# Shaping a nanobody against a fungal DRBM domain-containing protein

Our target is a DRBM domain-containing protein from the Fomitopsidaceae, a family of fungi, and the sequence we use may cover just one domain of it. The site is mostly helical, with a strand edge and some loop residues alongside.

Here is the target: MANEGTSALNNYLQSTEKANLLSWDESTSGPRHEPTWTCICKIDGNEYGRGTGPTKQLARNAAASVALERLMQVAAASQSEIAAGDDNDVPGE

And here is our starting binder, a nanobody of 124 residues: QVQLQESGGGLEQAGDSLRLSCAASGLTSSNDLLGWFRQAPGKEREFVAYINLNDGVTYYTNSVKGRFTISRDNAKNTVYLQMNSLKPEDTAVYYCARLVIYLSGSVLIVKAYWGQGTQVTVSS

A model of the two together, with the target as the first chain:
């Protein structure tokens, strides 16, 4: 699987110079020779998604995918608007 | 001003293929995400897939993985959704959307700007 979820979050945070807000809580469970990794994707300390996998990177990808899909589903429920691309729709810092 | 125009919807039979197009104009952000969403009768609108126009990275909801492919035109602001192995459950109005990720305070938000939608109907 591609690093899909992690990539989109990193792209935004790098473009706004806020990459330091992205962090991960990581842990393992199960037998040492076949551990299960659990990763939690956080933005500014707030959990956005968690996932598991046989490696740290696969667990991170799963957590990021959950985070992005949640964000996309929240967007799906938003009010309909005609597409607009000017800077007035993005809050200032 | 960004404008989105979907096309390519229609009536198909289960197992058929169909390609949707989304022509986007007026994109001014270097961080452009375009996505496909769908709304079946009586249901909430749901996410289907997105593509990052800058690097080509894609993501799909689980129910369409392996059947749907999102892609982009090489030199144009057109995004496609190739839908293979259609099922009656895929019946919906499909919307193209511009997706903007931003922080409101310390909360990460995705805002969607919608096209008009194109109907896809899949009969058994």
């Amino acid at each position: 699987m591609a690093n899909e979820g992690t990539s989109a979050l990193n792209n935004y945070l790098q473009s706004t110079e806020k990459a330091n807000l992205l962090s991960w809580d990581e842990s393992t469970s199960g037998p040492r020779h076949e551990p299960t990794w659990t990763c939690i994707c956080k933005i500014d300390g707030n959990e956005y998604g968690r996932g598991t996998g046989p490696t740290k990177q696969l667990a991170r990808n799963a957590a990021a995918s959950v985070a992005l899909e949640r964000l996309m589903q929240v967007a799906a429920a938003s009010q309909s608007e005609i597409a607009a691309g000017d800077d007035n729709d993005v809050p200032g810092e | 001003q960004v404008q989105l125009q979907e096309s390519g919807g229609g009536l198909e039979q289960a197992g058929d293929s169909l390609r949707l197009s989304c022509a986007a104009s007026g994109l001014t952000s270097s961080n452009d995400l375009l996505g496909w969403f769908r709304q079946a009768p009586g249901k909430e609108r749901e996410f289907v897939a997105y593509i990052n126009l800058n690097d080509g990275v894609t993501y799909y909801t689980n129910s369409v993985k392996g059947r749907f492919t999102i892609s982009r035109d090489n030199a144009k602001n057109t995004v496609y959704l190739q839908m293979n192995s259609l099922k009656p459950e895929d019946t919906a109005v499909y919307y193209c959307a511009r997706l903007v990720i931003y922080l409101s305070g310390s909360v990460l938000i995705v805002k969607a700007y919608w096209g008009q939608g194109t109907q896809v109907t899949v009969s058994s």

We number sequentially along each chain, without an antibody numbering scheme. All the structures are predictions, and every outcome is computed from them rather than measured.

At the start, the binder's CDR2 loop lies by the target's Glu4, Ala8 and Asn11. Its CDR3 loop reaches across the target's Tyr12, Lys18, Ile43, Tyr48 and Leu71, while its framework meets the target's Met72, Ala76 and Ser78. Each mutant carries one replacement in the binder and is compared with the best design so far, which we call the reference.

## 1. Ser106Asp

We begin in CDR3 with Ser106Asp, and the predicted effect is neutral. The serine rests against the target's Asp44, so the replacement brings two negative charges close together. The pose shifts: the binder's Leu33 finds the target's Tyr12 and Ser15, while its Thr61 loses a hydrogen bond to the target's Glu69. Such gains and losses may cancel, and we keep the starting design.

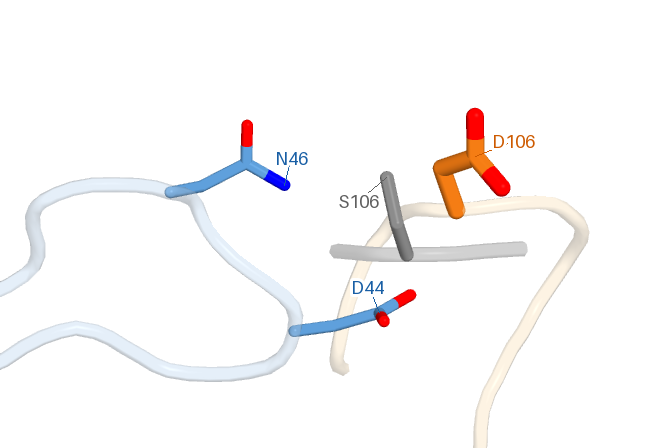
Ser106Asp near the target's Asp44 and Asn46, with the old side chain in gray, the new one in orange and target residues in blue. Throughout, dashed lines are the polar contacts of just the one model drawn; the text goes by what most predictions agree on, which may be fewer bonds.

## 2. Ile101Leu

For Ile101Leu, also in CDR3, the predicted effect is positive. Isoleucine lies against the target's Tyr12; leucine keeps that contact and extends to Thr16 and Lys18. The two side chains are equally large, but leucine branches farther from the backbone, which probably suits this surface better. The pose moves too, bringing the binder's Leu33 and Tyr50 against the target's Tyr12, so the benefit may not be entirely local. This mutant becomes the reference.

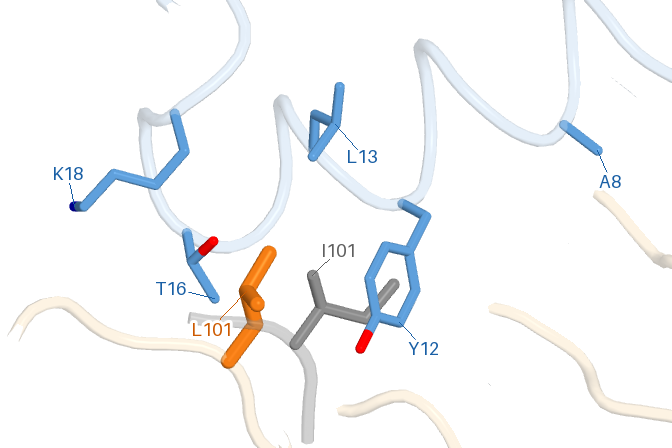
Ile101Leu with the target's Ala8, Tyr12, Leu13, Thr16 and Lys18.

## 3. Lys111Glu

Reversing a CDR3 charge with Lys111Glu has a negative predicted effect. In the reference, the lysine leans on the target's Ser78, which glutamate only grazes. This stretch of the target is also acidic, with Glu81, Asp87 and Asp89, so a further negative charge may be unwelcome. Lysine stays.

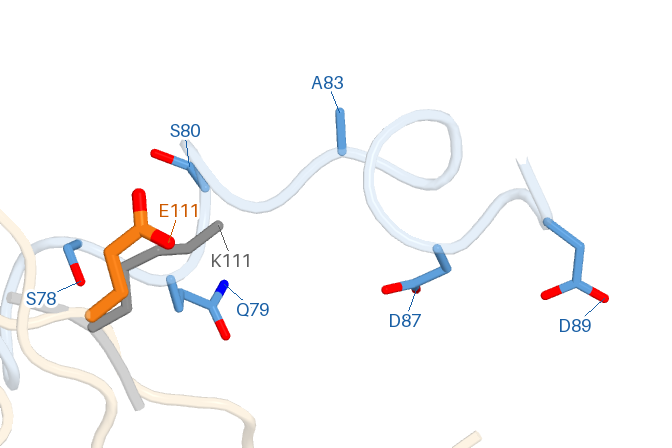
Lys111Glu beside the target's Ser78, Gln79, Ser80, Ala83, Asp87 and Asp89.

## 4. Asp55Asn

Now we move to CDR2 with Asp55Asn, where the predicted effect is negative. Aspartate forms a hydrogen bond with the target's Asn11, whereas asparagine hardly reaches it. The pose shifts, and the binder's Asn52 and Val57 lose their hold on that same residue. A carboxylate is a stronger hydrogen-bond acceptor than an amide, and it may help organize this part of the loop. We keep aspartate.

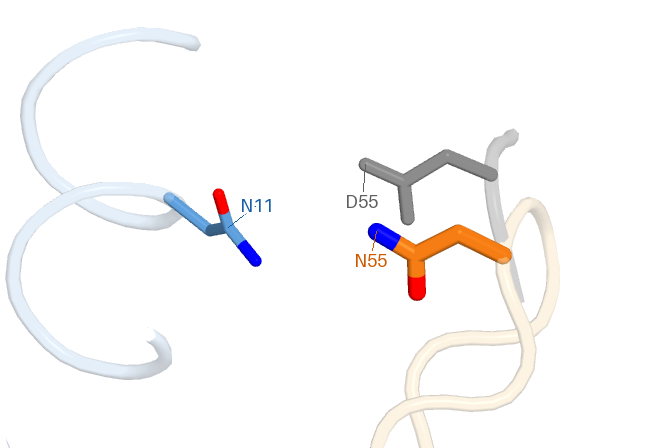
Asp55Asn next to the target's Asn11.

## 5. Tyr50Ser

Tyr50Ser shrinks a CDR2 side chain, and its predicted effect is neutral. The tyrosine touches the target's Tyr12, Leu68 and Met72 and hydrogen-bonds to the backbone of Ala8. Serine gives up most of this, but stays against the target's Tyr12 and forms a hydrogen bond with it. That bond, with new backbone bonds from CDR3 to the target's Asn46 and Tyr48, may make up the difference. The reference is unchanged.

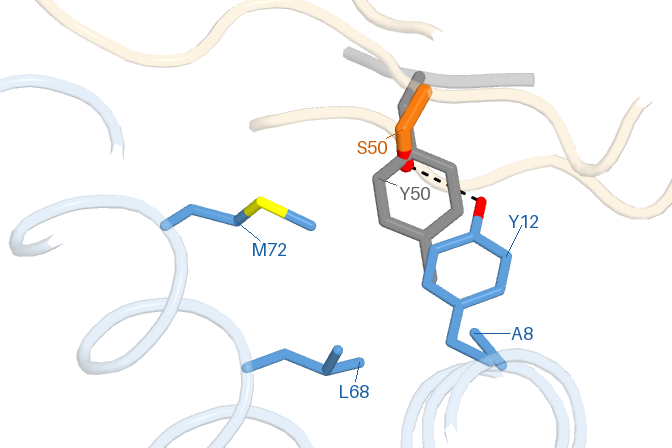
Tyr50Ser among the target's Ala8, Tyr12, Leu68 and Met72.

## 6. Ser104Phe

With Ser104Phe, in CDR3, we see no clear predicted effect. The serine has no lasting contact with the target, while phenylalanine reaches the target's Pro91. Aromatic rings often sit well against proline, but this one lies near the end of the target's chain, where a contact may be too mobile to matter. We leave the replacement behind.

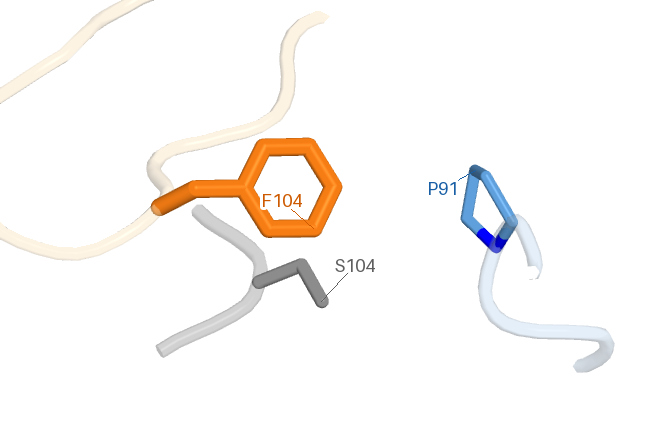
Ser104Phe and the target's Pro91, with the old binder superimposed on the new pose.

## 7. Leu103Trp

One position back, Leu103Trp comes out with a negative predicted effect. Leucine sits against the target's Lys18 and Leu21, and tryptophan adds Ile43 and Asp44. But look at the rest of the binder: Leu101 loses the target's Lys18, Tyr50 loses Tyr12, and Val110 loses Val74. Although CDR3 gains some backbone hydrogen bonds, the bulky ring seems to unsettle useful packing. Leucine remains.

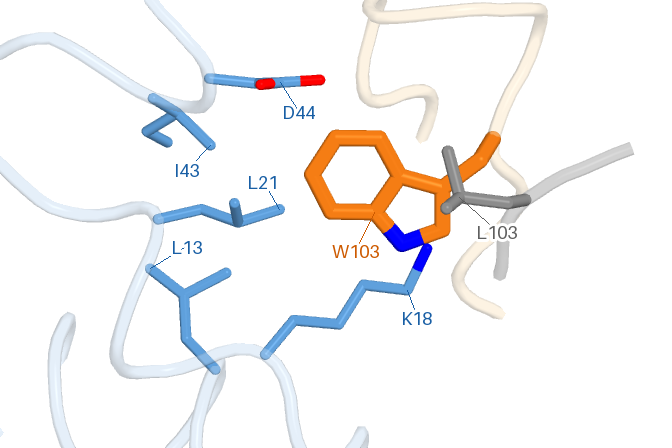
Leu103Trp with the target's Leu13, Lys18, Leu21, Ile43 and Asp44.

## 8. Asp55Lys

We return to CDR2 for Asp55Lys, and the predicted effect is negative. The hydrogen bond to the target's Asn11 disappears, and lysine merely brushes Asn11 and Gln14. The binder's Lys65 also loses a salt bridge with the target's Glu4. Both asparagine and lysine fail to reproduce the bond to Asn11, which suggests that a short, charged acceptor fits best here. Aspartate stays.

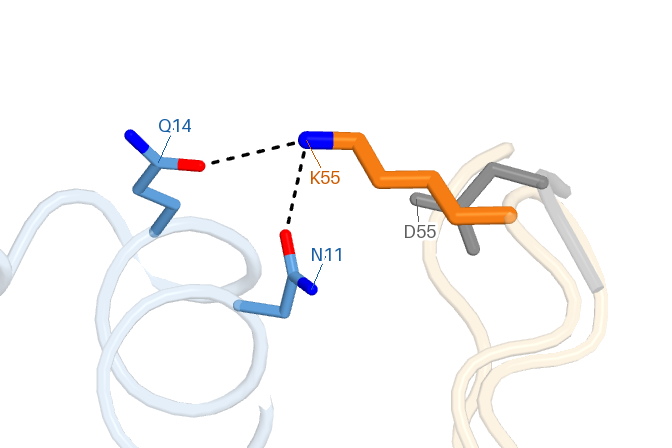
Asp55Lys near the target's Asn11 and Gln14.

## 9. Asn52Gly

Removing a CDR2 side chain with Asn52Gly gives a negative predicted effect. The binder's asparagine both touches the target's Asn11 and hydrogen-bonds to it, while glycine holds no stable contact. The missing amide is the simplest explanation, though a more flexible loop could contribute. We retain asparagine.

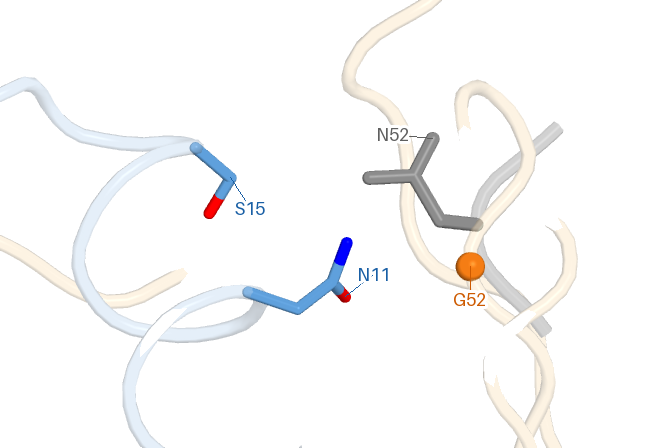
Asn52Gly beside the target's Asn11 and Ser15.

## 10. Tyr59Arg

The predicted effect of Tyr59Arg, again in CDR2, is strongly negative. The tyrosine lies across the target's Ala8 and Leu68, a small nonpolar patch between helices. With arginine, the complex cannot be placed reliably, so we have no new contacts to read. A flexible, charged side chain is plausibly a poor substitute for a flat ring on that patch. Tyrosine stays.

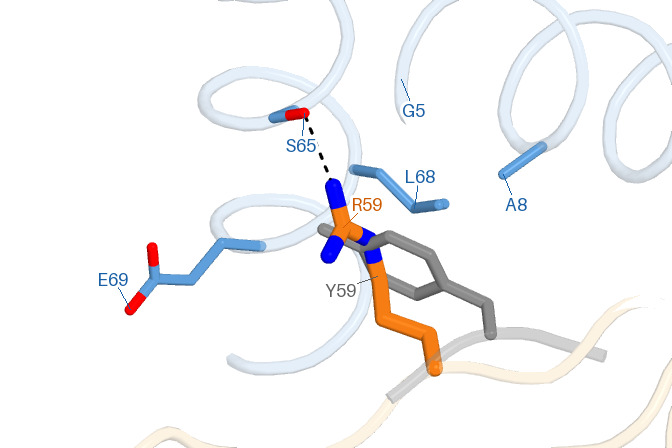
Tyr59Arg with the target's Gly5, Ala8, Ser65, Leu68 and Glu69.

## 11. Asn31Gln

In CDR1 we try Asn31Gln, for which the predicted effect is negative. Asparagine rests on the target's Ser15, while the longer glutamine only skims Asn11, Tyr12 and Ser15. The pose shifts, separating the binder's Tyr50 from the target's Tyr12 and its Val57 from the target's Asn11. The extra methylene may spoil a close fit, and we keep the shorter amide.

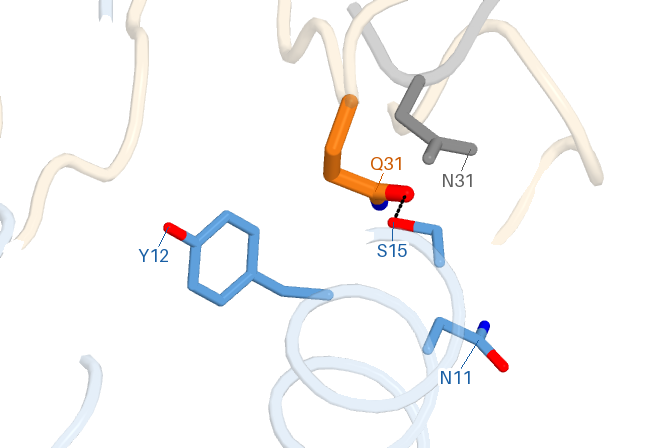
Asn31Gln by the target's Asn11, Tyr12 and Ser15, with the old binder superimposed on the new pose.

## 12. Val110Pro

Back in CDR3, Val110Pro has a positive predicted effect. Valine and proline touch the same target residues, Leu71, Val74 and Ala75, so local contacts do not explain it. Elsewhere in the loop, the backbones of the binder's Val100 and Leu101 gain hydrogen bonds to the target's Tyr12 and Lys18 respectively, and its Ser106 gains one to the target's Asp44. Proline restricts the backbone, and we can infer that it may hold CDR3 in a suitable shape. Our reference now carries Ile101Leu + Val110Pro.

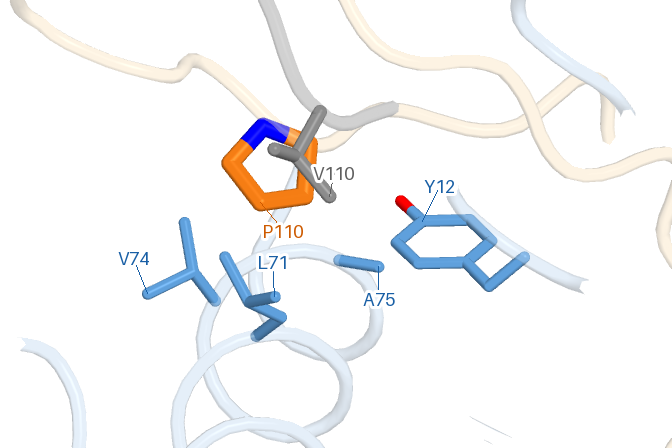
Val110Pro with the target's Tyr12, Leu71, Val74 and Ala75.

## 13. Gly105Leu

Gly105Leu, near the tip of CDR3, is neutral in its predicted effect. Glycine makes only a glancing contact with the target's Asp44, and leucine finds no steady partner. The added side chain probably points into solvent, where it contributes little. We do not carry it forward.

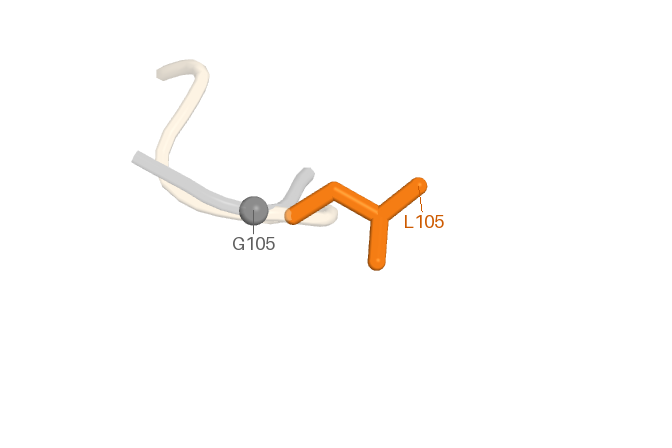
Gly105Leu, with no target residue close enough to be drawn.

## 14. Leu108Ala

When we trim CDR3 with Leu108Ala, the predicted effect is neutral. Leucine nestles against the target's Ile43, Tyr48 and Leu71, and its backbone hydrogen-bonds to Tyr48. Alanine loses Ile43 and Leu71 but keeps both kinds of interaction with Tyr48. So the backbone bond may matter more here than the size of the side chain. The reference keeps its leucine.

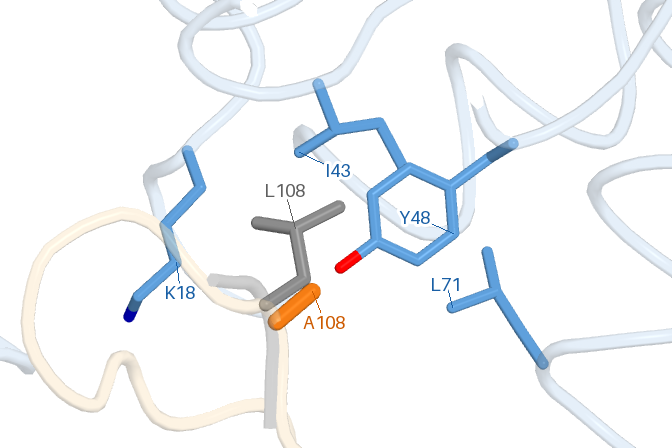
Leu108Ala among the target's Lys18, Ile43, Tyr48 and Leu71.

## 15. Ser106Gly

Ser106Gly leaves us with no appreciable predicted effect. In the current reference, this CDR3 serine hydrogen-bonds to the target's Asp44 and, through its backbone, to Asn46. Glycine scarcely touches either. Together with the earlier aspartate mutant, this suggests that these polar contacts add little, perhaps because water can satisfy the same groups. Serine remains.

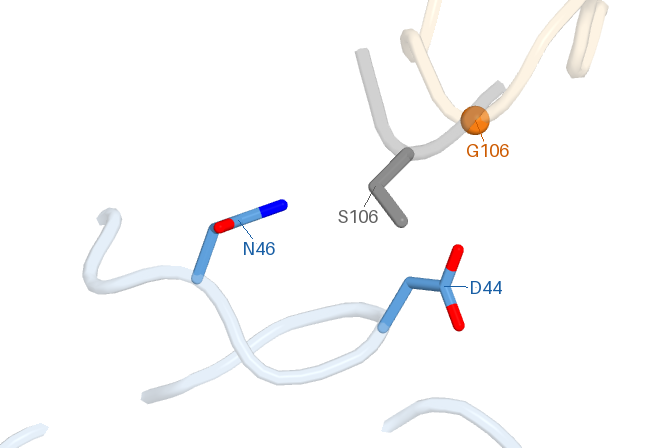
Ser106Gly near the target's Asp44 and Asn46.

## 16. Asn52Phe

For Asn52Phe in CDR2, the predicted effect is strongly negative. We replace the amide that hydrogen-bonds to the target's Asn11, and no trustworthy arrangement of the complex emerges. Like glycine, phenylalanine cannot supply that side-chain bond, and its ring may also crowd the target's helix. Both results point toward a compact polar residue, so we keep asparagine.

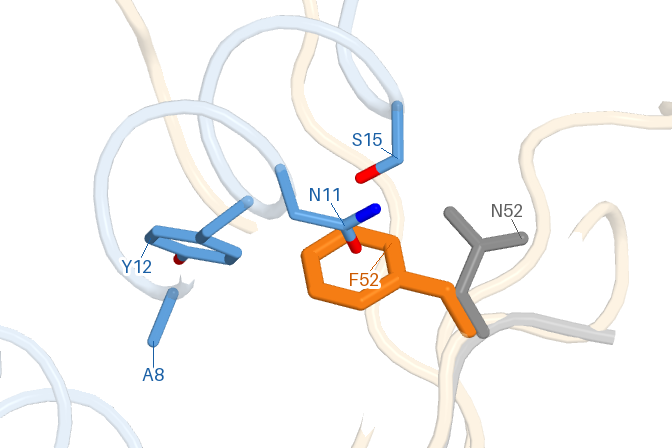
Asn52Phe with the target's Ala8, Asn11, Tyr12 and Ser15, the mutant superimposed on the earlier design's pose.

## 17. Val57Tyr

Staying in CDR2, we make Val57Tyr, and the predicted effect is positive. Valine touches just the target's Asn11. Tyrosine stretches along Ser7, Ala8 and Asn11 and hydrogen-bonds to the backbone of Ala8. The small side chains on this helix probably leave room for a ring, and for a hydroxyl to reach the main chain. The binder's Tyr50 loses the target's Leu68 and Met72, apparently an affordable price. The reference becomes Ile101Leu + Val110Pro + Val57Tyr.

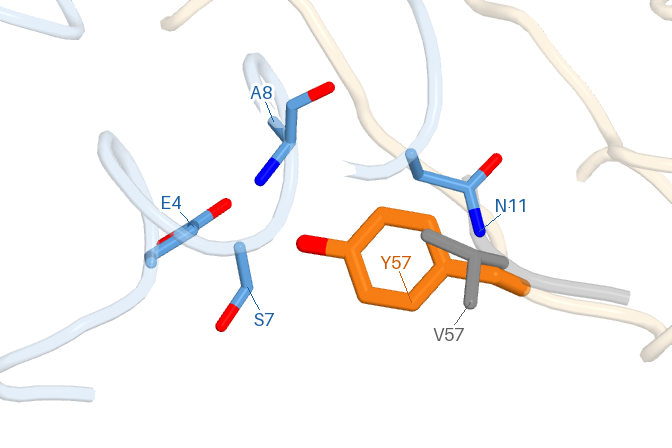
Val57Tyr alongside the target's Glu4, Ser7, Ala8 and Asn11.

## 18. Leu103Ile

The CDR3 replacement Leu103Ile has a neutral predicted effect. Leucine meets the target's Lys18 and Leu21; isoleucine keeps Lys18 and trades Leu21 for Asp44. Set beside the tryptophan mutant, this suggests that the position accepts either branching pattern as long as the side chain is of moderate size. We stay with leucine.

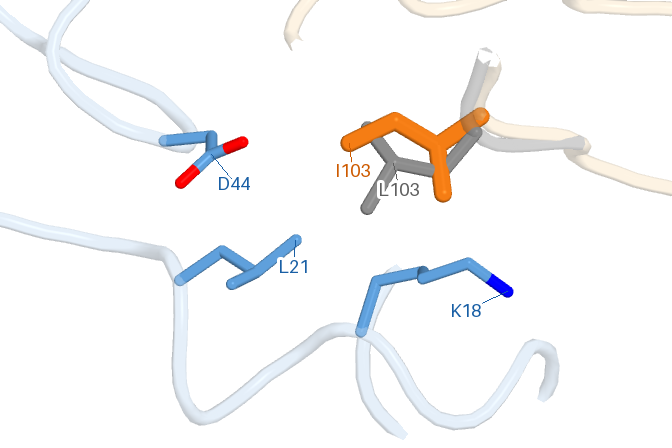
Leu103Ile with the target's Lys18, Leu21 and Asp44.

## 19. Gly105Arg

With Gly105Arg, the predicted effect is neutral. The CDR3 glycine lies at the fringe of the target's Asp44, yet arginine forms no lasting contact, despite its opposite charge. Elsewhere, the binder's Lys111 gains a salt bridge with the target's Glu81, and its Leu103 loses the target's Leu21. As with leucine here, the side chain seems to face away from the interface, and glycine stays.

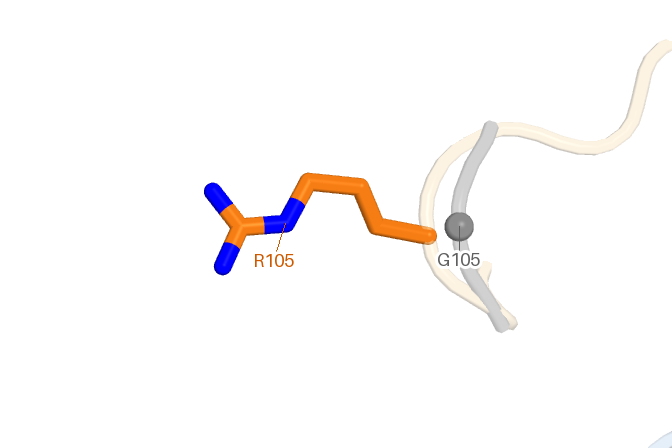
Gly105Arg, shown without target residues because none lies close enough.

## What this target asks of a binder

Our best design is Val57Tyr + Ile101Leu + Val110Pro. Its modelled interface is confident, and the predicted effect relative to the start is strongly positive.

Here is its sequence: QVQLQESGGGLEQAGDSLRLSCAASGLTSSNDLLGWFRQAPGKEREFVAYINLNDGYTYYTNSVKGRFTISRDNAKNTVYLQMNSLKPEDTAVYYCARLVLYLSGSVLIPKAYWGQGTQVTVSS

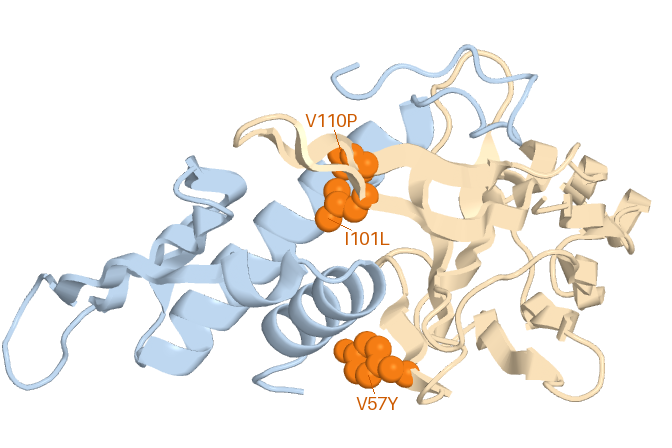
The whole final complex, with the target in pale blue, the binder in pale orange and the side chains that differ from the start as orange spheres.

The predictions favor a closely fitted CDR2 on the target's first helix. The binder's Asn52 and Asp55 supply short polar side chains for the target's Asn11. Its Tyr57 lays a ring along the target's Ser7 and Ala8 and bonds to the backbone, while its Tyr59 covers the target's Ala8 and Leu68. Nearby in CDR1, position 31 does better with asparagine than glutamine.

In CDR3, they favor leucine at 101 against the target's Tyr12, Thr16 and Lys18, a medium aliphatic residue at 103 beside the target's Lys18, and proline at 110 on the target's Leu71, Val74 and Ala75. Binder positions 50, 104, 105, 106 and 108 tolerate the replacements we tried, one at a time. The framework's Phe37, Arg45, Phe47 and Trp114 cover the target's Met72, Ala76 and Ser78, but their importance is untested.

What the predictions disfavor is losing the hydrogen bonds to the target's Asn11, or giving the binder arginine at 59, a bulky ring at 52 or 103, or glutamate at 111 beside the target's acidic tail.